Client: The target is an Asteraceae protein annotated as "nucleotide-binding, alpha-beta plait": MSWLLQVLLQGIPPNATIEDIERFLAGCDYDSSNIRLFFRQGASGSIRMALVNFLTPTAAMSAMITKNRGFCYNNQISMHVLQ

The starting antibody Fv, numbered sequentially along each chain, is: VH: EVQLVESGGSVVQPGRALRLSCAASGITFSKYNMYWVRQAPGKGLEWLGVILYDGRRKYYADSVKGRFTISRDNSKNTLYLQMNSLRIEDTAVYYCAKDLKPSEDIQGRMDVWGQGTTVTVSS VL: QSVLTQPRSVSGSPGQSVTISCTGTSSDVLDDFDVSWYQQHPGKAPKFMIYDDSKRPSGVPDRFSGSKSGNTASLIISGLQAEDEADYYCSSQTLSQPVVFGGGTQLTVL

Modelled complex:
Amino acid sequence: MSWLLQVLLQGIPPNATIEDIERFLAGCDYDSSNIRLFFRQGASGSIRMALVNFLTPTAAMSAMITKNRGFCYNNQISMHVLQ
Amino acid sequence: EVQLVESGGSVVQPGRALRLSCAASGITFSKYNMYWVRQAPGKGLEWLGVILYDGRRKYYADSVKGRFTISRDNSKNTLYLQMNSLRIEDTAVYYCAKDLKPSEDIQGRMDVWGQGTTVTVSS
Amino acid sequence: QSVLTQPRSVSGSPGQSVTISCTGTSSDVLDDFDVSWYQQHPGKAPKFMIYDDSKRPSGVPDRFSGSKSGNTASLIISGLQAEDEADYYCSSQTLSQPVVFGGGTQLTVL
Repeated sequence: MSWLLQVLLQGIPPNATIEDIERFLAGCDYDSSNIRLFFRQGASGSIRMALVNFLTPTAAMSAMITKNRGFCYNNQISMHVLQ
Repeated sequence: EVQLVESGGSVVQPGRALRLSCAASGITFSKYNMYWVRQAPGKGLEWLGVILYDGRRKYYADSVKGRFTISRDNSKNTLYLQMNSLRIEDTAVYYCAKDLKPSEDIQGRMDVWGQGTTVTVSS
Repeated sequence: QSVLTQPRSVSGSPGQSVTISCTGTSSDVLDDFDVSWYQQHPGKAPKFMIYDDSKRPSGVPDRFSGSKSGNTASLIISGLQAEDEADYYCSSQTLSQPVVFGGGTQLTVL
């Protein structure tokens, strides 16, 4: 049984593709087959998000340290570990 | 007119495998995410999985993960469901459905459905 | 137990209005995610009736309408007709499931 740690990426540009998310996560140990893009409703409209499964808790923490508040195009991406 | 037609449903014994097909016409199939949904006799709708337009990303309901595989052949405008290790509780009508719009996002807005193909798992 | 709860059945008379509810079992479902509604006659495939909480696809009569307030969505059918007798399903998302369906509601027109 494999345990995956999920990280929620918020602030995804409306025109970003899955390849753009992969580029943002370059060098990280995530499950590339399970990136899920979707919209979630917020107070001022819908927010585009990505849910990414990491292979280990260490891989998720490394991605948080190196990629959180990084940029996808002109949008700053905030990352949140889910449990 | 957009049409989806499922085929491959039959009566099979528990533990066997079966592959369902869903033929699409009237759309540019390769642009749309596609869904499988089933309905057991007298029961409600149960989502089984979704496959993105390019066939590379797939998501499954926990009830079928590891046993069922979704695939697509965009050159044949066809969606597939490979069902392995079938159980009596997999008895249902199986529907395919298309996403409302081309998108990288999964939003579950299934605007066109096939008429279904019946799978019966029985000893 | 579905994440989305619907009444098992509702009934109404021709010409009246009925409302079918759909409530998330936790506040982070319908508050956060859009709702779709599907109609299903016996032996037939589901038909797409409402999406994005309240939008009607082309070809759906305007006597069908949808709304959402907090964690409860409603399908409202006005001017009830005999052919509206069917099962109705709501659908949405959760963080863990890209698609969930409610248990369905049987509408009887008397």

Consultant: All the structures and binding effects here are computed, and would need confirming by experiment.

Client: In light-chain CDR3, L:Leu95 lies against the target's Phe38 and Arg40, while L:Ser96 grazes Arg36. Tighter or looser binding with isoleucine in place of L:Leu95 and arginine in place of L:Ser96?

Consultant: Neither, really, as predicted, so the parent sequence stays. Isoleucine adds the target's Leu8 and Leu82, and arginine hydrogen-bonds to Gln6 and the Gln83 backbone. These extra contacts bring no evident benefit.

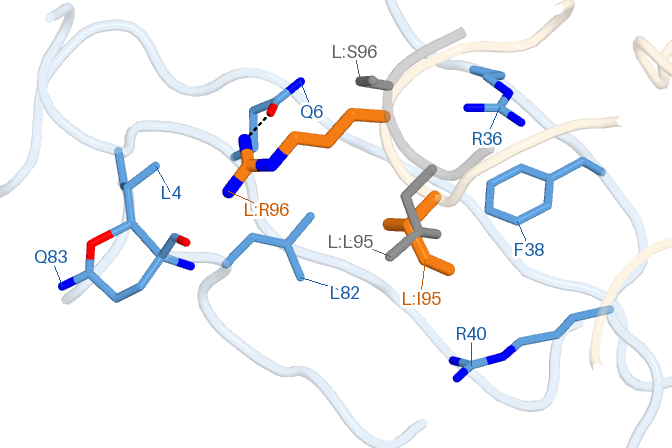
Isoleucine in place of L:Leu95 and arginine in place of L:Ser96 near the target's Gln6, Phe38 and Leu82, with old side chains gray, new ones orange and target residues blue. These views use one predicted model apiece and draw its polar contacts as dashes; the discussion ignores those that don't recur across predictions.

Client: H:Asp105, in heavy-chain CDR3, touches the target's Leu37, Phe38 and Phe39, hydrogen-bonds to the Phe38 backbone and forms a salt bridge with Arg48. Does glutamine in place of H:Asp105, with phenylalanine in place of L:Ser96, strengthen, weaken or preserve binding?

Consultant: Weakens it greatly, by this estimate. Phenylalanine meets the target's Gln6 and Leu82. Glutamine hydrogen-bonds to Arg48 but loses the charge pairing and backbone bond, a plausible cost, though either mutation could contribute.

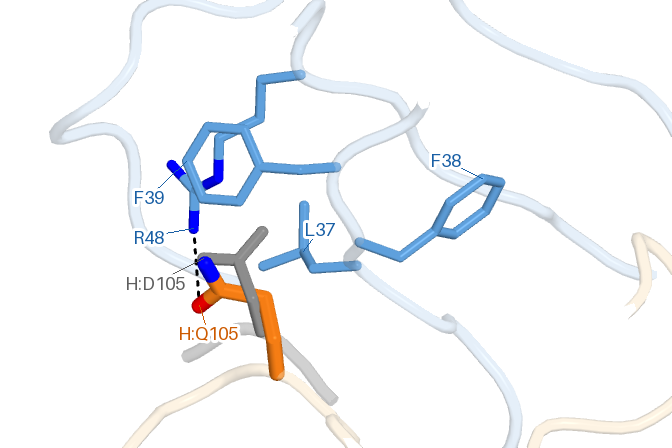
Glutamine in place of H:Asp105, beside the target's Phe38 and Arg48.

Client: Is binding lower or higher with just serine in place of H:Asp105, the partner of the target's Arg48?

Consultant: Lower, in the prediction. Serine hydrogen-bonds to Arg48 but loses the target's Phe38, even as H:Gln107 gains a bond to the Phe39 backbone. A small neutral hydroxyl apparently cannot replace the carboxylate.

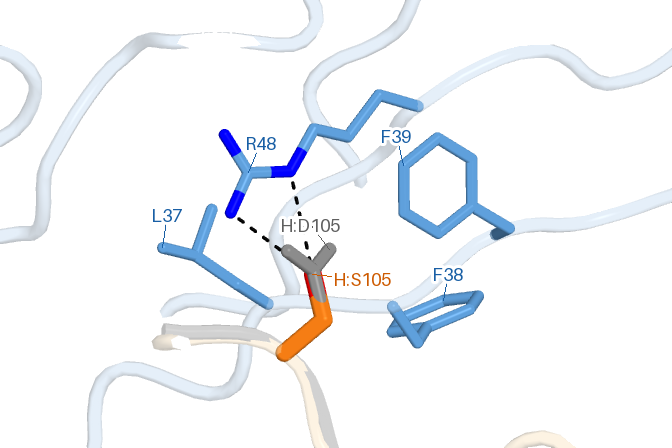
Serine in place of H:Asp105, with the target's Leu37, Phe39 and Arg48.

Client: Tighter or looser with glutamine in place of that salt-bridging H:Asp105, on its own?

Consultant: Predicted looser. Glutamine keeps the packing and a hydrogen bond to the target's Arg48, so the missing charge and backbone bond probably matter. The earlier pair fared worse still, suggesting that L:Phe96 adds a penalty there.

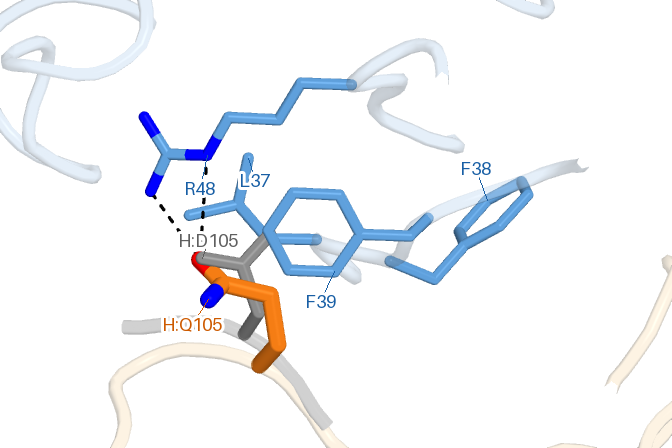
Glutamine in place of H:Asp105, with the target's Leu37, Phe38, Phe39 and Arg48.

Client: H:Gln107 rests on the target's Phe39, and L:Asp28 in CDR1 brushes Arg40. What is your estimate for threonine in place of H:Gln107 and asparagine in place of L:Asp28?

Consultant: Binding is preserved, by this estimate, and the parent sequence stays. Neither new residue holds a steady contact, so the old contacts seem to contribute little in this design.

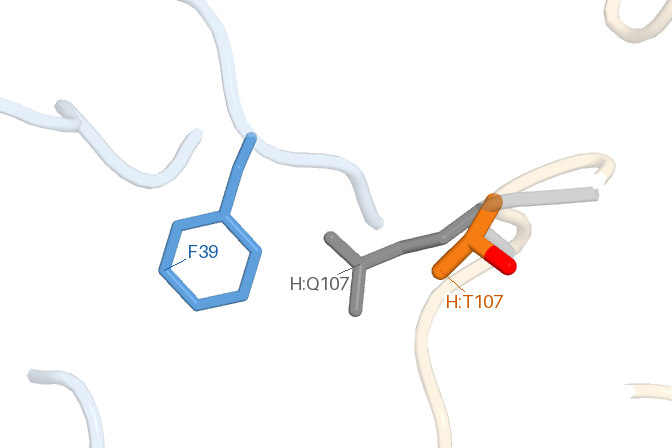
Threonine in place of H:Gln107, near the target's Phe39.

Client: H:Ile106 pairs backbone to backbone with the target's Leu37. Is binding lower or higher with threonine in place of H:Ile106?

Consultant: Predicted higher, and this becomes the parent sequence. Threonine keeps that pairing, adds another bond to the Leu37 backbone, and both touches and hydrogen-bonds to the target's Arg36. It is branched like isoleucine, but its hydroxyl probably suits this polar strand edge better.

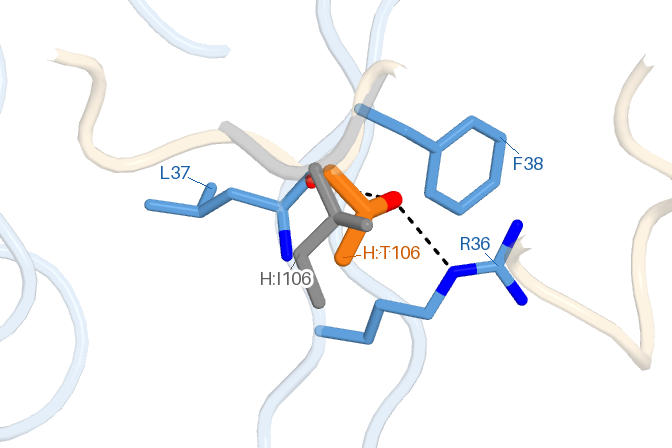
Threonine in place of H:Ile106, beside the target's Arg36 and Leu37.

Client: L:Asp32 forms a salt bridge with the target's Arg40, as H:Asp105 does with Arg48. Tighter or looser with leucine in place of H:Asp105 and serine in place of L:Asp32?

Consultant: Much looser, as modelled. Leucine packs against the target's Leu37, Phe38, Phe39 and Arg48, and serine hydrogen-bonds to Arg40. Both salt bridges vanish, which likely outweighs gains elsewhere, though I cannot apportion the loss.

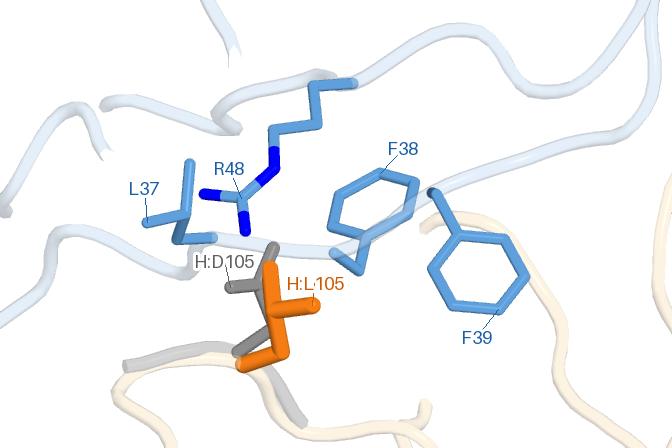
Leucine in place of H:Asp105, among the target's Leu37, Phe38, Phe39 and Arg48.

Client: In this parent sequence, H:Arg57 in CDR2 contacts the target's Ile18 and Ser33, and L:Asp34 skims Gln41. How would you estimate lysine in place of H:Arg57 with glutamate in place of L:Asp34?

Consultant: Weaker binding, by this estimate. Lysine keeps those contacts and adds a salt bridge to the target's Glu22 and a bond to the Ser32 backbone, while glutamate rests on Gln41. The contacts don't explain the decline.

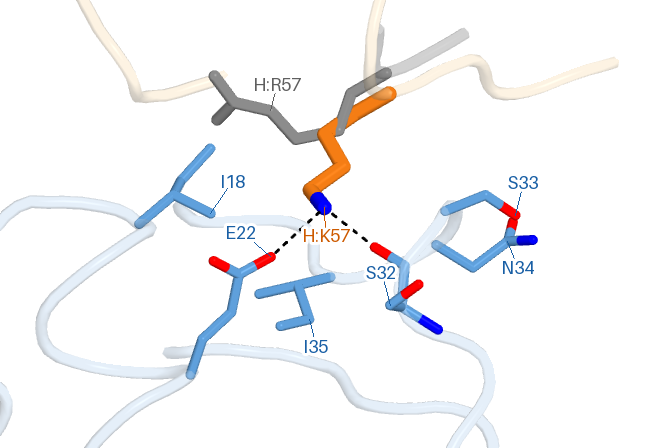
Lysine in place of H:Arg57, near the target's Ile18, Glu22, Ser32 and Ser33.

Client: L:Gln93 hydrogen-bonds to the target's Arg36, which L:Ser96 only grazes. Is binding lower or higher with leucine in place of L:Gln93 and arginine in place of L:Ser96?

Consultant: Higher, by prediction, and both carry forward. Leucine settles against the target's Phe38 and arginine bonds to Gln6. H:Arg57 regains its Glu22 salt bridge, while H:Thr106 loses its Arg36 contacts. Covering an aromatic ring with leucine plausibly helps, but neither mutation is isolated.

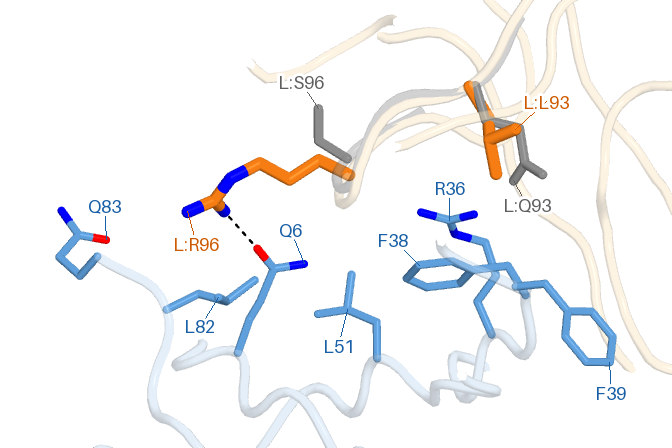
Leucine in place of L:Gln93 and arginine in place of L:Ser96, with the target's Gln6, Arg36 and Phe38.

Client: H:Thr106 pairs with the target's Leu37 backbone, and L:Phe33 spans Phe38, Phe39 and Arg40. Tighter or looser with isoleucine in place of H:Thr106 and tyrosine in place of L:Phe33?

Consultant: Far looser, in the prediction. Isoleucine touches the target's Arg36 but loses the backbone pairing, tyrosine keeps only Phe38, and H:Arg57 loses Glu22. The pair may shift the whole fit.

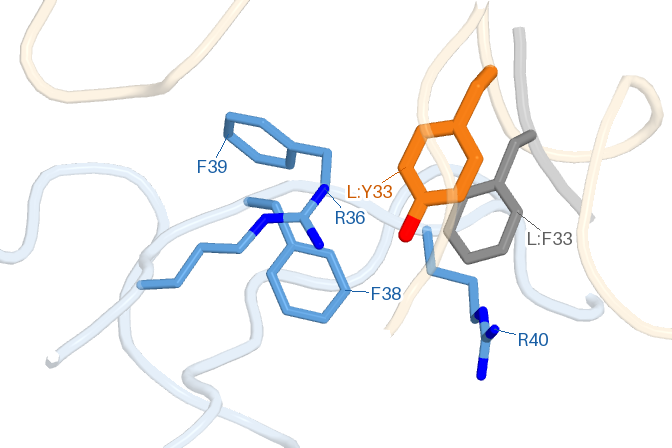
Tyrosine in place of L:Phe33, by the target's Phe38, Phe39 and Arg40.

Client: L:Asp31 has no stable contact, and L:Asp34 now hydrogen-bonds to the target's Gln41. What do you estimate for lysine in place of L:Asp31 and tyrosine in place of L:Asp34?

Consultant: Binding is predicted to be preserved, and neither is kept. Lysine skims the target's Gln41, while tyrosine lies against it and bonds to Ser46. This rim seems tolerant.

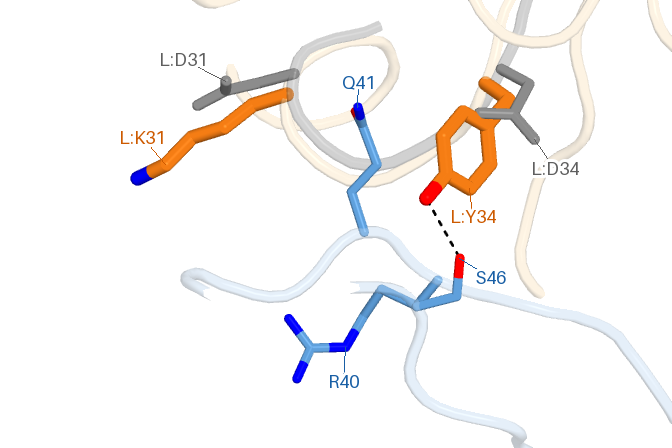
Lysine in place of L:Asp31 and tyrosine in place of L:Asp34, near the target's Gln41 and Ser46.

Client: H:Arg57 pairs with the target's Glu22, and L:Pro98 touches Arg36. Is binding lower or higher with tyrosine in place of H:Arg57 and valine in place of L:Pro98?

Consultant: Lower, as computed. Valine still touches Arg36. Tyrosine adds the target's Ile35 and hydrogen-bonds to Glu22, whose salt bridge passes to H:Arg56. Losing arginine's particular fit or proline's rigidity could be responsible.

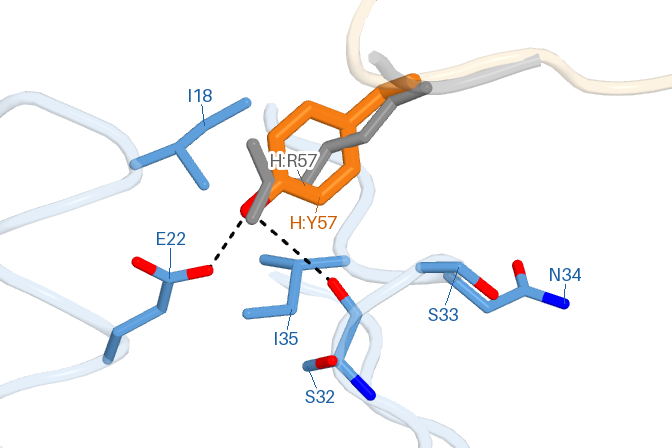
Tyrosine in place of H:Arg57, with the target's Ile18, Glu22 and Ile35.

Client: Tighter or looser with only lysine in place of L:Asp31, which lacks a steady partner?

Consultant: Neither, really, by prediction, so it is not kept. Lysine just brushes the target's Gln41, probably too peripheral for the reversed charge to matter.

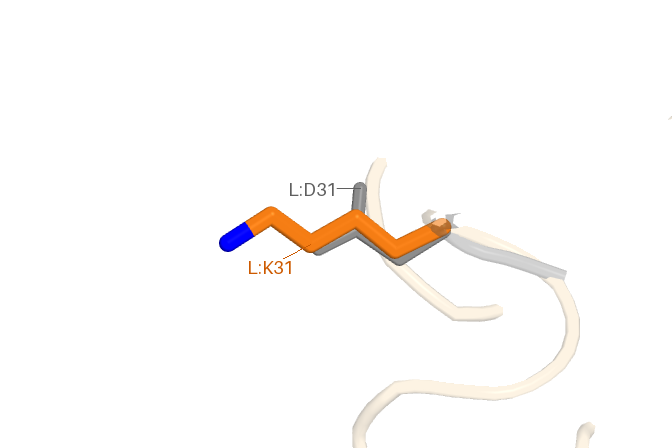
Lysine in place of L:Asp31, with no target residue close enough to draw.

Client: H:Tyr59 covers the target's Asn34, Ile35 and Arg36, bonding to the Ile35 backbone. L:Leu95 now touches Leu8, Phe38 and Leu82. Your estimate for isoleucine in place of both H:Tyr59 and L:Leu95?

Consultant: Binding strengthens, by this estimate, giving a new parent sequence. H:Ile59 keeps only Arg36, and L:Ile95 drops Leu82. However, H:Lys58 now pairs with the target's Ser33 backbone and H:Thr106 bonds to Arg36 again. A smaller residue at H:59 may let the loops settle closer, though credit belongs to the pair.

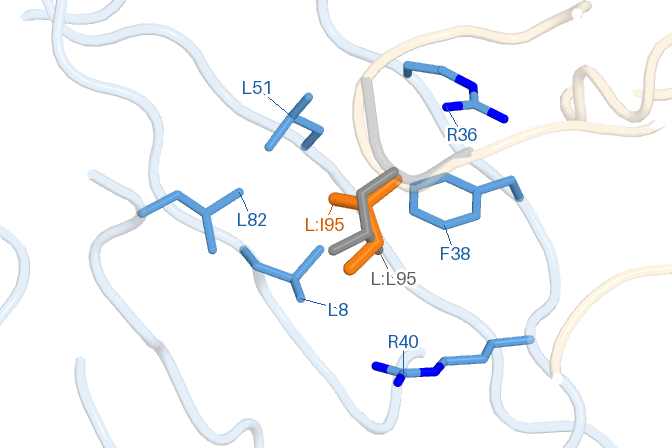
Isoleucine in place of L:Leu95, near the target's Leu8, Phe38 and Leu82.

Client: H:Thr106 now bonds to the target's Arg36 and Leu37, and L:Phe33 still spans Phe38 to Arg40. Is binding lower or higher here with isoleucine in place of H:Thr106 and tyrosine in place of L:Phe33?

Consultant: Predicted far lower. The complex has no reliable modelled arrangement, so I cannot describe new contacts. Losing threonine's hydroxyl may contribute, but tyrosine's share is unknown.

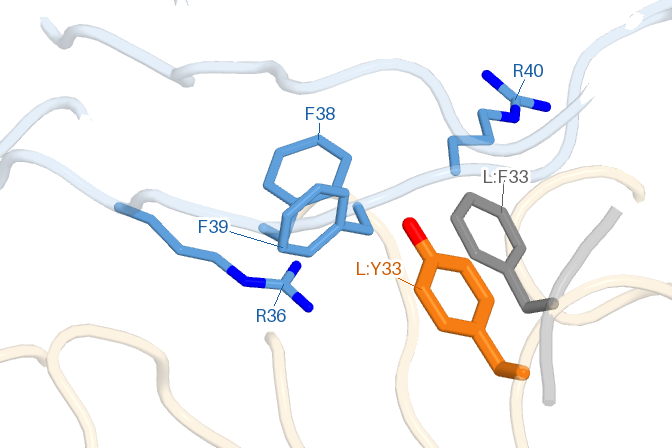
Tyrosine in place of L:Phe33, with the target's Arg36, Phe38, Phe39 and Arg40.

Client: L:Leu93 rests on the target's Phe38, and L:Gln97 grazes Arg36. Tighter or looser with tyrosine in place of L:Leu93 and glutamate in place of L:Gln97?

Consultant: Neither, really, as modelled, so the parent sequence stands. Tyrosine keeps Phe38 and bonds to the target's Phe39 backbone, but L:Phe33 loses Phe39, perhaps an even trade. Glutamate remains marginal.

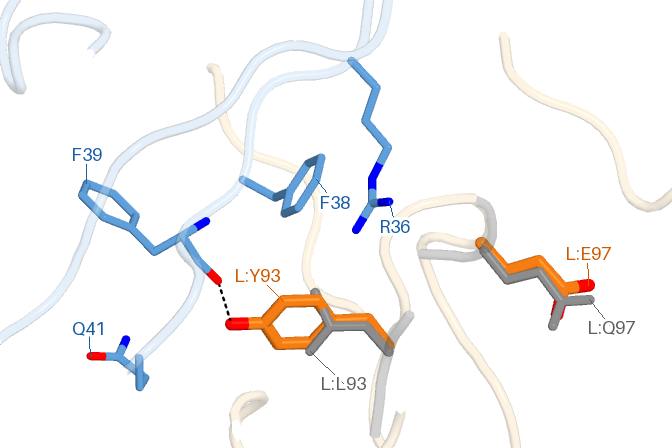
Tyrosine in place of L:Leu93 and glutamate in place of L:Gln97, by the target's Arg36, Phe38 and Phe39.

Client: H:Gln107 now touches the target's Phe38 and bonds to the Phe39 backbone. L:Arg96 reaches Gln6, Leu82 and Gln83. Your estimate for lysine in place of H:Gln107 and threonine in place of L:Arg96?

Consultant: Binding weakens, by this estimate. Lysine merely rests on Phe39, and threonine seems too short for more than glancing contact. Hydrogen bonds lost at both sites are the likely cost.

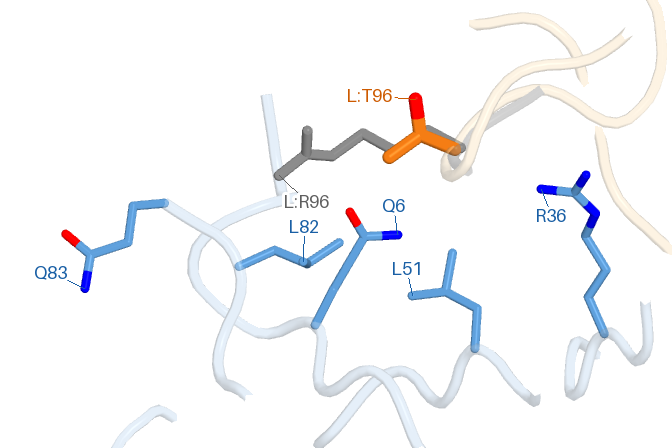
Threonine in place of L:Arg96, near the target's Gln6, Leu82 and Gln83.

Client: Which design is best overall?

Consultant: The one carrying H:Ile59, H:Thr106, L:Leu93, L:Ile95 and L:Arg96, predicted to bind far better than the start: VH: EVQLVESGGSVVQPGRALRLSCAASGITFSKYNMYWVRQAPGKGLEWLGVILYDGRRKIYADSVKGRFTISRDNSKNTLYLQMNSLRIEDTAVYYCAKDLKPSEDTQGRMDVWGQGTTVTVSS VL: QSVLTQPRSVSGSPGQSVTISCTGTSSDVLDDFDVSWYQQHPGKAPKFMIYDDSKRPSGVPDRFSGSKSGNTASLIISGLQAEDEADYYCSSLTIRQPVVFGGGTQLTVL

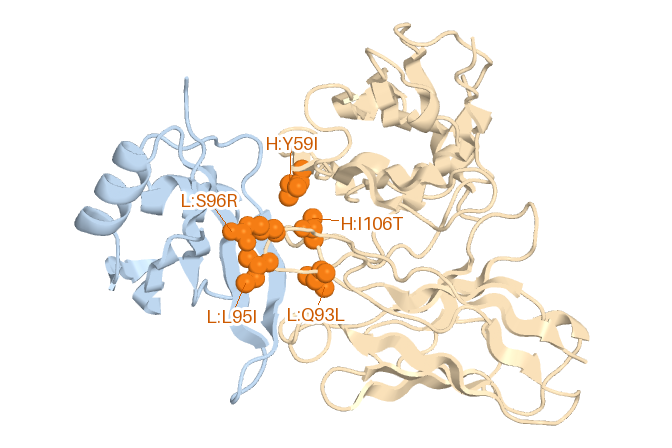
The final complex, with the target pale blue, the binder pale orange and side chains that differ from the start as orange spheres.

Client: What does this target want from a binder?

Consultant: The predictions favor gripping the target's strand from Arg36 to Gln41. H:Asp105 supplies a carboxylate for Arg48, and H:Thr106 a small polar side chain beside Arg36. Those two have the clearest support, from single mutations.

Paired mutations suggest the rest: hydrophobic L:Phe33, L:Leu93 and L:Ile95 around the target's Phe38, acidic L:Asp32 facing Arg40, H:Arg57 facing Glu22, compact H:Ile59 against Arg36, and long, polar L:Arg96 reaching Gln6.

The predictions argue against neutral replacements at H:105 and against combining H:Ile106 with L:Tyr33. Rim changes at L:31 and L:97 offer little, and extra contacts alone do not ensure better predicted binding.